The target is 2-amino-4-hydroxy-6-hydroxymethyldihydropteridine pyrophosphokinase from Saccharospirillaceae: MSHAWIALGSNLGDSGALLDEALEQIAQLPDSQLLASSARYRTAPIGGPEQPDYLNAACLIDTHLEPTELLQALQQIEQSAGRERHERWGPRTLDLDIIAIDNLLSTDPILTLPHPRAHQRAFVLYPLADLSPRPLIAGHNVQHWLDLVADQAIKRLPD

Our starting design is a 74-residue minibinder: MSEEDIEAFLRLMERNPERTLRPFSNDREARALAGRALSAIDRGDYDRAREYLRELAAYSEASRRIIEELLREQ

Predicted starting complex, target first:
């Protein structure tokens, strides 16, 4: 079994319900177990007031799925949620991003591990900090990176 | 990435938009850039689409490689 950290995001529709449903579907993945999920965090999207805020979270799973199988399974969850869109090519209703799987290193451009930009994103790092254990990203722990993104606006929502 | 590659990818997105979006699914910001390029194409704003595609190609090494691999499959 491997530990996988997954970032969740939504900024269209009923984002809270969409994240709840995504976590239920992740918990039902074959040969997998949901171990923990984070609080919810609100961030403003780039581009001003015409776009809704993002609701962000993270989860930790145990899984026997291979990395590409996990990616494909998450894509199916996203596609199921994304069938109702306001704009044809706009933001997805639900974004599920694999941040890390154990200490695996992958240079596959479709699934680079650890995620190549997670360490630059408060909306990934703050939810990850709610989880235990936490991944190493780019050779450092989550707290190291949190100190470097303190200027990014983010709000933790009540449980 | 050359301007010829940017133009070729723009035309590939125009012909087969879902195929060109799928590989960016593990990074919501890369996916957003690709989506903005497609929206610009739908509006006929090809200059704006090229700007988004240049930004996508510069976003990460992974994004650049995805574009190159999709073009190679043509």
């Amino acid at each position: 079994m491997s530990h996988a950290w997954i970032a969740l995001g939504s900024n269209l529709g009923d984002s809270g319900a969409l994240l709840d449903e995504a976590l239920e579907q992740i918990a039902q993945l074959p040969d997998s177990q949901l171990l923990a999920s984070s609080a919810r965090y609100r961030t403003a999207p780039i581009g001003g007031p015409e776009q809704p805020d993002y609701l962000n979270a993270a989860c930790l799973i145990d899984t026997h799925l291979e990395p590409t199988e996990l990616l494909q399974a998450l894509q199916q969850i996203e596609q199921s949620a994304g069938r109702e869109r306001h704009e044809r090519w706009g933001p997805r209703t639900l974004d599920l991003d694999i941040i890390a799987i154990d200490n695996l290193l992958s240079t596959d451009p479709i699934l680079t591990l650890p995620h190549p930009r997670a360490h630059q994103r408060a909306f990934v790092l703050y939810p990850l900090a709610d989880l235990s254990p936490r991944p190493l990203i780019a050779g450092h722990n989550v707290q190291h990176w949190l100190d470097l993104v303190a200027d990014q606006a983010i709000k933790r929502l009540p449980d | 990435m050359s301007e010829e590659d940017i133009e070729a990818f723009l035309r590939l997105m125009e012909r087969n938009p879902e195929r060109t979006l799928r590989p960016f699914s593990n990074d919501r910001e890369a996916r957003a850039l690709a989506g903005r390029a497609l929206s610009a194409i739908d509006r006929g704003d090809y200059d704006r689409a090229r700007e988004y595609l240049r930004e996508l190609a510069a976003y990460s090494e992974a994004s650049r490689r995805i574009i190159e691999e999709l073009l190679r499959e043509q």

The site spans target strands carrying Asp95, Asp97 and Ile98, neighbouring helices, and loops bearing Trp89, Pro109, His115, Arg117 and Arg121. The binder meets it with several helices and a loop around position 26. Every structure and binding effect here comes from computation, not from the bench. Each variant is compared with its parent, the best design up to that point.

## Positions 38 and 59

We begin with two binder mutations, Leu38 to Phe and Tyr59 to Gln. Leu38 rests against target Trp89, while Tyr59 hydrogen-bonds to target Arg117 and Arg121.

The predicted binding outcome is a gain, and this variant becomes the parent. Phe38 still meets Trp89, Gln59 keeps only a backbone hydrogen bond to Arg117, and binder Arg31 gains a salt bridge with target Glu78. Aromatic packing may help, but we cannot credit either mutation separately.

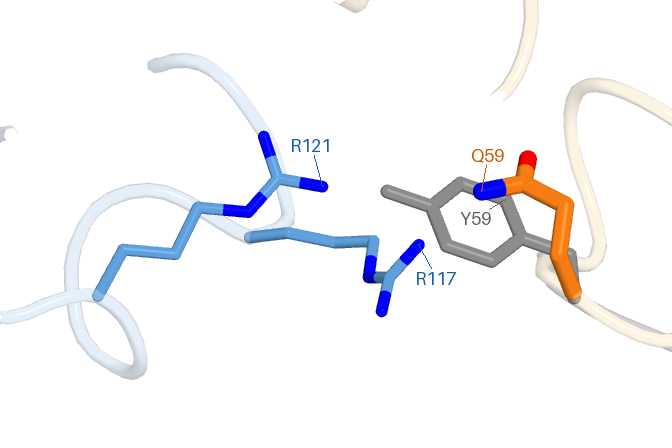
Tyr59 to Gln near Arg117 and Arg121, with the old side chain gray, the new one orange and target residues blue. Here and below, any dashes link polar atoms that lie close in one sampled model; the text goes by what most predictions agree on, which may be fewer bonds.

## Position 26

Next is Asn26 to Asp. This loop asparagine nestles against target Leu71, Asp97, Ile98 and Leu111, and hydrogen-bonds to Ile98's backbone.

In summary, the prediction is a major setback, with no reliable placement of the binder. Aspartate probably suffers from losing the amide's hydrogen-bond donor and bringing negative charge beside Asp97.

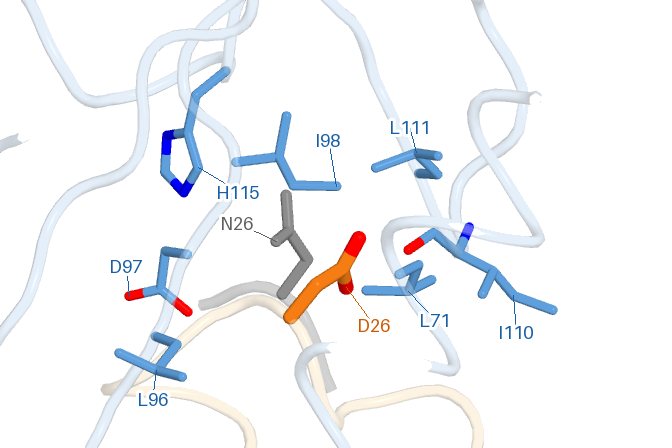
Asn26 to Asp, overlaid on the parent's pose near target Asp97 and Ile98.

## Positions 27 and 36

Now we pair Asp27 to Glu with Arg36 to Ala. Loop residue Asp27 bonds to target Asp97 and His115 and salt-bridges Arg121; Arg36, in helix 3, only grazes the target around Pro49.

Predicted binding is sharply diminished, and the complex is uncertain. Asp27's richer contacts make it the likelier cause, though this pair cannot settle that.

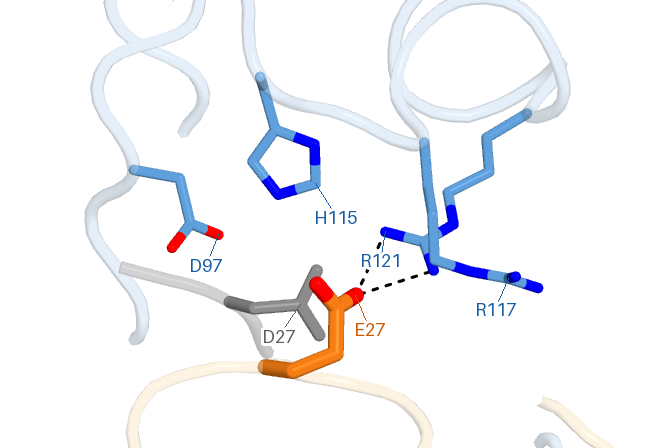
Asp27 to Glu beside target Asp97, His115 and Arg121.

## Position 29

Consider Glu29 to His. This helix 3 glutamate touches target Ile46 and forms salt bridges with Arg117 and Arg121.

The mutation renders the binder less potent in the prediction. Histidine keeps the Ile46 contact but neither bridge, suggesting that these arginines favor a negative partner.

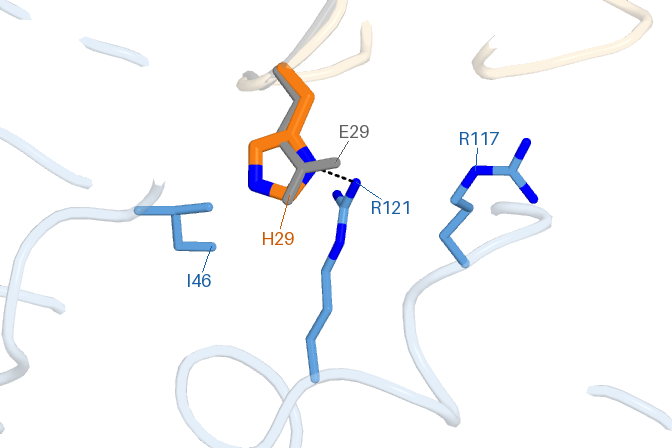
Glu29 to His near target Ile46, Arg117 and Arg121.

## Positions 26 and 59

This variant combines Asn26 to Leu, at the residue tucked against target Ile98, with Gln59 to Glu, whose backbone bonds to target Arg117.

Predicted affinity is greatly reduced, and no dependable pose emerges. Leucine's side chain cannot hydrogen-bond, a plausible cause, but Glu59 may contribute.

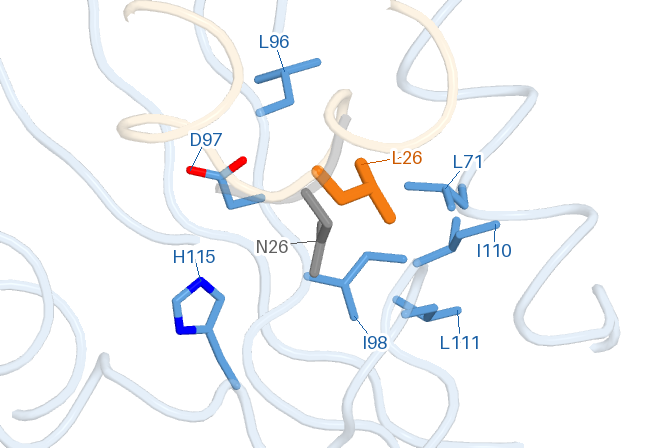
Asn26 to Leu, overlaid on the parent's pose near target Leu71, Ile98 and Leu111.

## Positions 25 and 26

Here Ser25 to Asn accompanies Asn26 to Leu. In the parent, Ser25 hydrogen-bonds to target Gln75, and Asn26 to Ile98's backbone.

Against the parent, the computed outcome is a heavy loss. The binder shifts: Asn25 bonds to target Asp97, Leu26 moves against His115, Ala118 and Val124, and binder Asp27 loses its bonds to Asp97 and His115. The new contacts apparently cannot replace the original polar network.

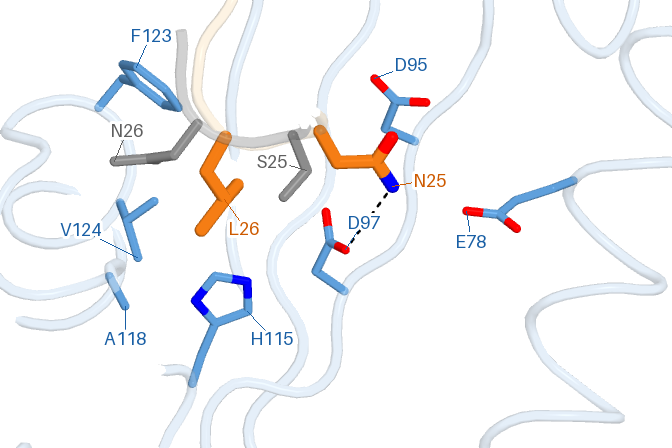
Ser25 to Asn and Asn26 to Leu near target Asp97, His115 and Val124, with the parent overlaid on the new pose.

## Position 28

We turn to Arg28 to Tyr. This helix 3 arginine lies against target Tyr54 and Phe123, hydrogen-bonds to Asn56 and salt-bridges Asp95.

The prediction amounts to a severe setback, leaving the binder's position unresolved. Tyrosine could suit the aromatic neighbours, but it lacks the charge and flexible reach that likely serve Asp95 and Asn56.

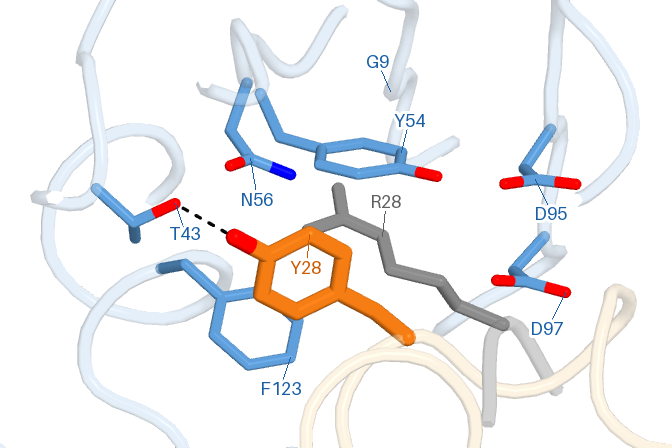
Arg28 to Tyr among target Tyr54, Asn56, Asp95 and Phe123.

## Position 27

Asp27 to Lys reverses the charge that pairs with target Arg121, beside His115.

Modelled binding is strongly diminished, with no trustworthy pose. A longer, positive side chain would forfeit the salt bridge and probably repel Arg121.

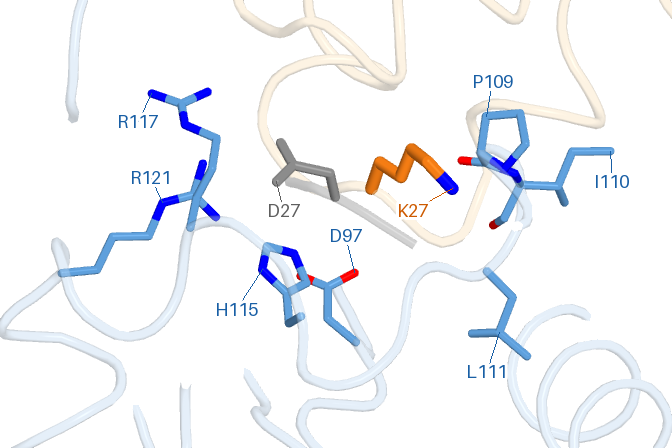
Asp27 to Lys, overlaid on the parent's pose near target His115 and Arg121.

## Position 18

Moving to helix 2, we try Glu18 to Lys. The glutamate leans on target Trp89.

This makes the binder far less potent in the prediction, and its placement becomes doubtful. The packing contact alone doesn't explain that; repulsion from nearby target Arg88 might.

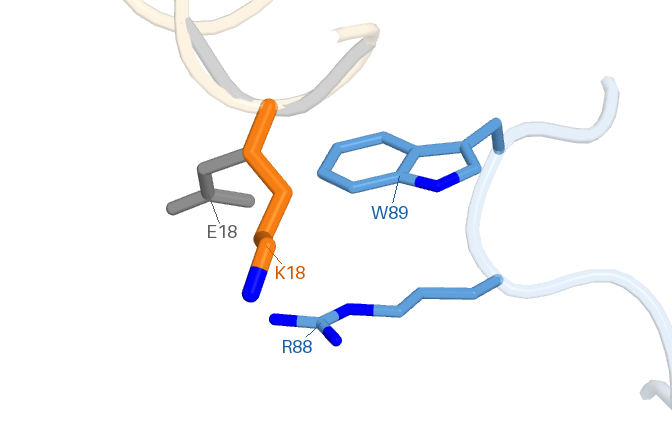
Glu18 to Lys, overlaid on the parent's pose near target Arg88 and Trp89.

## Position 26 again

Asn26 to Tyr puts an aromatic ring where the amide sits among target Leu71, Ile98 and Leu111.

Expected affinity is much reduced, without a convincing complex. The ring is probably too large, and together these substitutions suggest a need for a small, neutral hydrogen-bonding group.

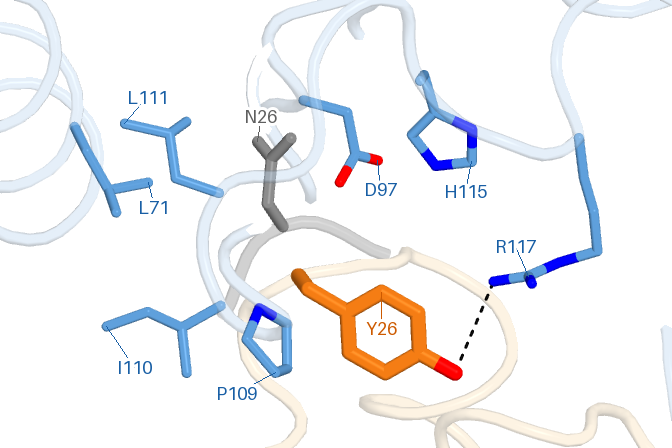
Asn26 to Tyr among target Leu71, Asp97, Leu111 and His115.

## Position 27 again

Now Asp27 to Glu comes alone, lengthening the acid that contacts target Asp97, His115 and Arg121.

The predicted result is a large loss. Glu27 still bonds to His115 and bridges both Arg117 and Arg121, but the backbone bonds from binder residues 27 and 28 to Asp97 disappear, as does binder Arg65's bond to target Thr107. One extra methylene seems to unseat the loop, so charge alone is not enough. This mutation could also account for the earlier result with Ala36.

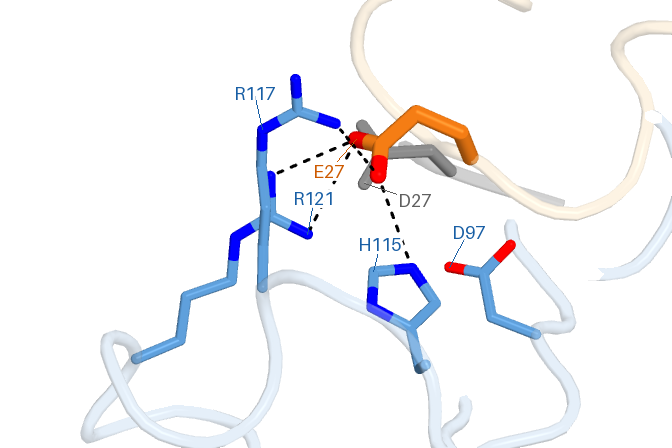
Asp27 to Glu near target Asp97, His115, Arg117 and Arg121.

## Position 42

Asp42 to Glu lengthens an acid in helix 3. Asp42 initially bonded to target Trp89, but has no consistent target contact in this parent.

The computed verdict is an improvement, so we carry Glu42 forward. It lies near target Glu87, a like charge, which doesn't explain the gain. Glutamate's greater preference for helices is one possibility.

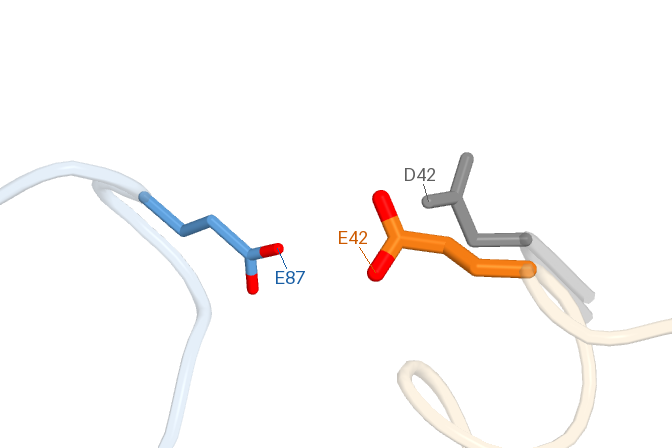
Asp42 to Glu near target Glu87.

## Position 18 again

Next comes Glu18 to Ile. In the current parent, Glu18 both touches target Trp89 and salt-bridges Arg88.

Predicted binding is greatly diminished, and the pose is unreliable. Isoleucine and lysine both remove the negative charge, which may matter more here than greasy contact with Trp89.

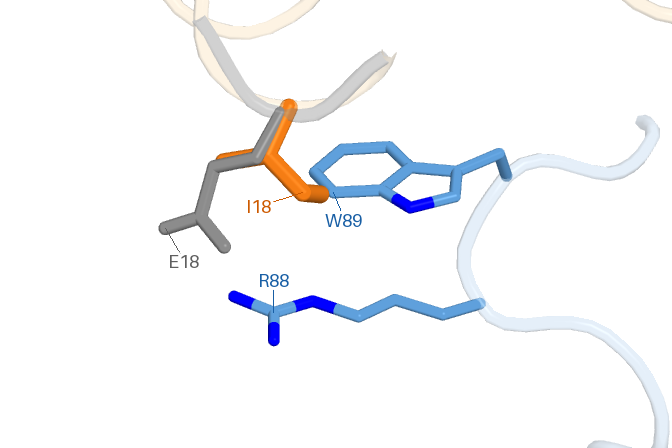
Glu18 to Ile, overlaid on the parent's pose near target Arg88 and Trp89.

## Back to position 27

Asp27 to His places a ring where the carboxylate engages target His115 and Arg121.

The binder is predicted to be much less potent, with no settled pose. Histidine is bulkier and lacks the negative charge; alongside glutamate and lysine, it suggests that both length and charge matter.

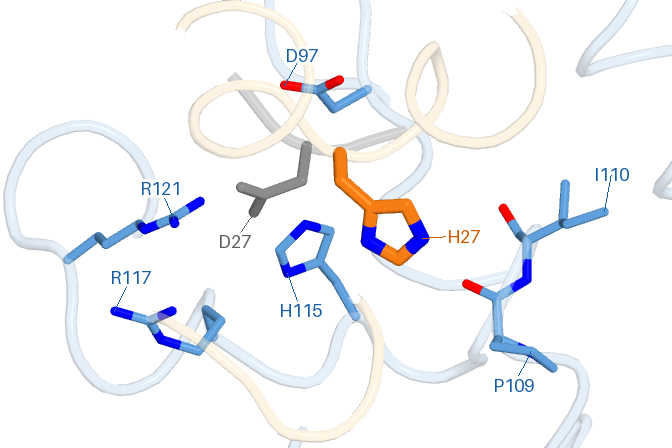
Asp27 to His, overlaid on the parent's pose near target His115 and Arg121.

## Position 17

With Pro17 to Leu, we change another helix 2 residue resting on target Trp89.

Modelled affinity is sharply reduced. Leu17 still touches Trp89; elsewhere, binder Arg28 loses its bridge to target Asp95, while binder Arg36 and Gln59 gain hydrogen bonds. These changes don't clearly explain so large a drop. Perhaps proline's rigidity positions the helix.

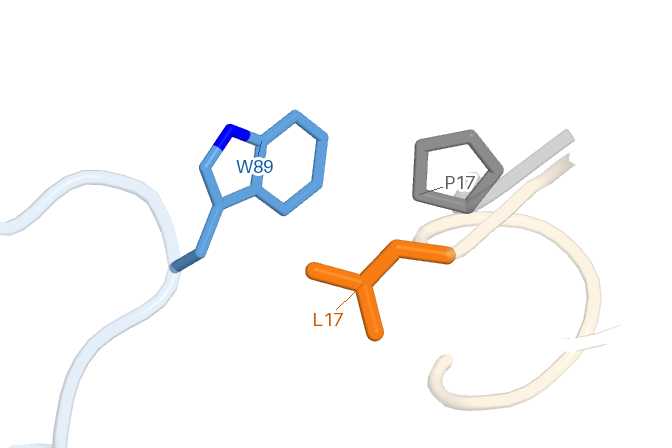
Pro17 to Leu against target Trp89.

## Positions 17 and 29

We now combine Pro17 to Leu, beside target Trp89, with Glu29 to Gln, at the acid bridging target Arg117 and Arg121.

The prediction is a substantial setback, with no credible pose. Glutamine cannot form salt bridges, but Leu17 is already costly alone, so Gln29's share is unknown.

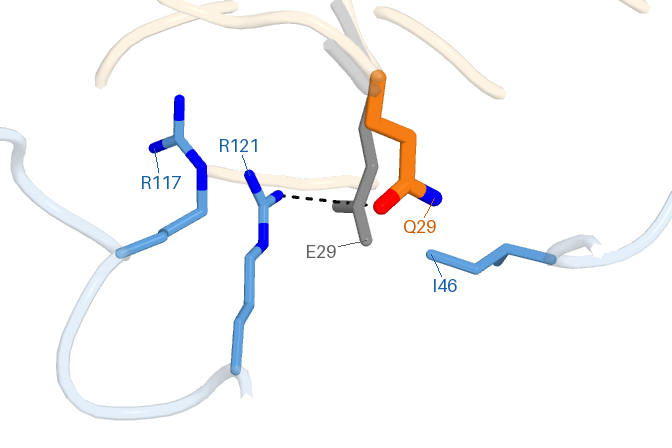
Glu29 to Gln near target Ile46, Arg117 and Arg121.

## Position 62

Ala62 to Pro alters a helix 5 residue that touches target Pro109.

Predicted binding is enhanced, and we keep the mutation. Pro62 contacts both Pro109 and Pro116, although binder Glu29 loses its contact with target Ile46. The ring probably fills more of this nonpolar patch, and proline is often tolerated near a helix's start.

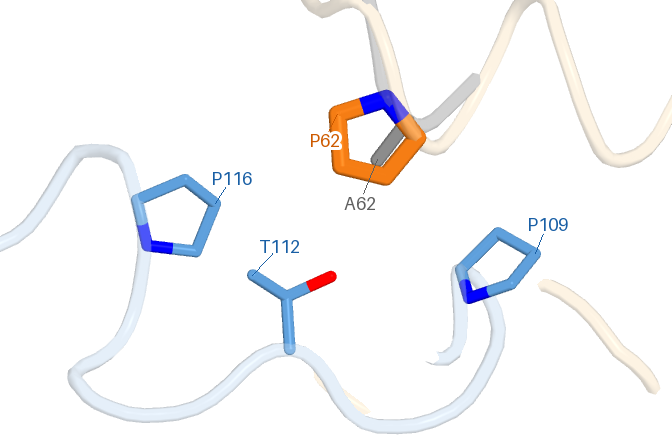
Ala62 to Pro near target Pro109, Thr112 and Pro116.

## What the target wants

The best design carries Phe38, Glu42, Gln59 and Pro62, and is confidently modelled, with much better predicted binding than the start: MSEEDIEAFLRLMERNPERTLRPFSNDREARALAGRAFSAIERGDYDRAREYLRELAAQSEPSRRIIEELLREQ

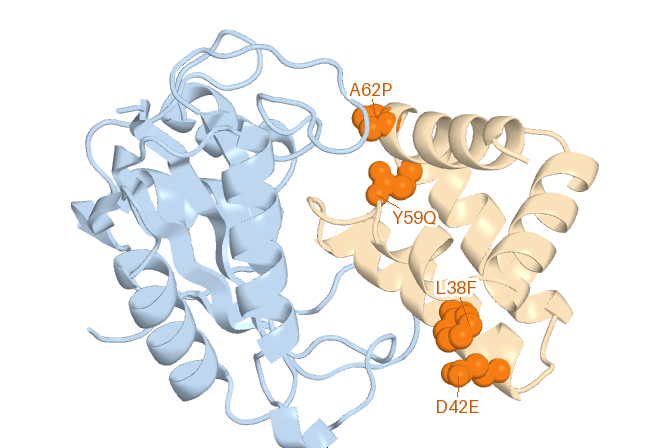
The final complex, with the target pale blue, the binder pale orange and the changed side chains as orange spheres.

The predictions favor preserving the binder's polar core: a small, neutral amide at 26 against target Ile98, a short acid at 27 for His115 and Arg121, arginine at 28 reaching Asn56 and Asp95, and an acid at 29 for Arg117 and Arg121. Binder Arg31, never varied, adds salt bridges to target Glu78, Asp95 and Asp97.

On the flanks, they favor binder Pro17 and Glu18 beside target Trp89, though Glu18's bridge to Arg88 is absent from the final model. Proline suits position 62, against target Pro109 and Pro116. Phe38 and Gln59 are supported only as a pair, and Glu42's benefit remains unexplained.

Above all, the predictions argue against adding bulk or charge at 26, lengthening Asp27, replacing Arg28 with tyrosine or Pro17 with leucine, and removing the acids at 18, 27 or 29.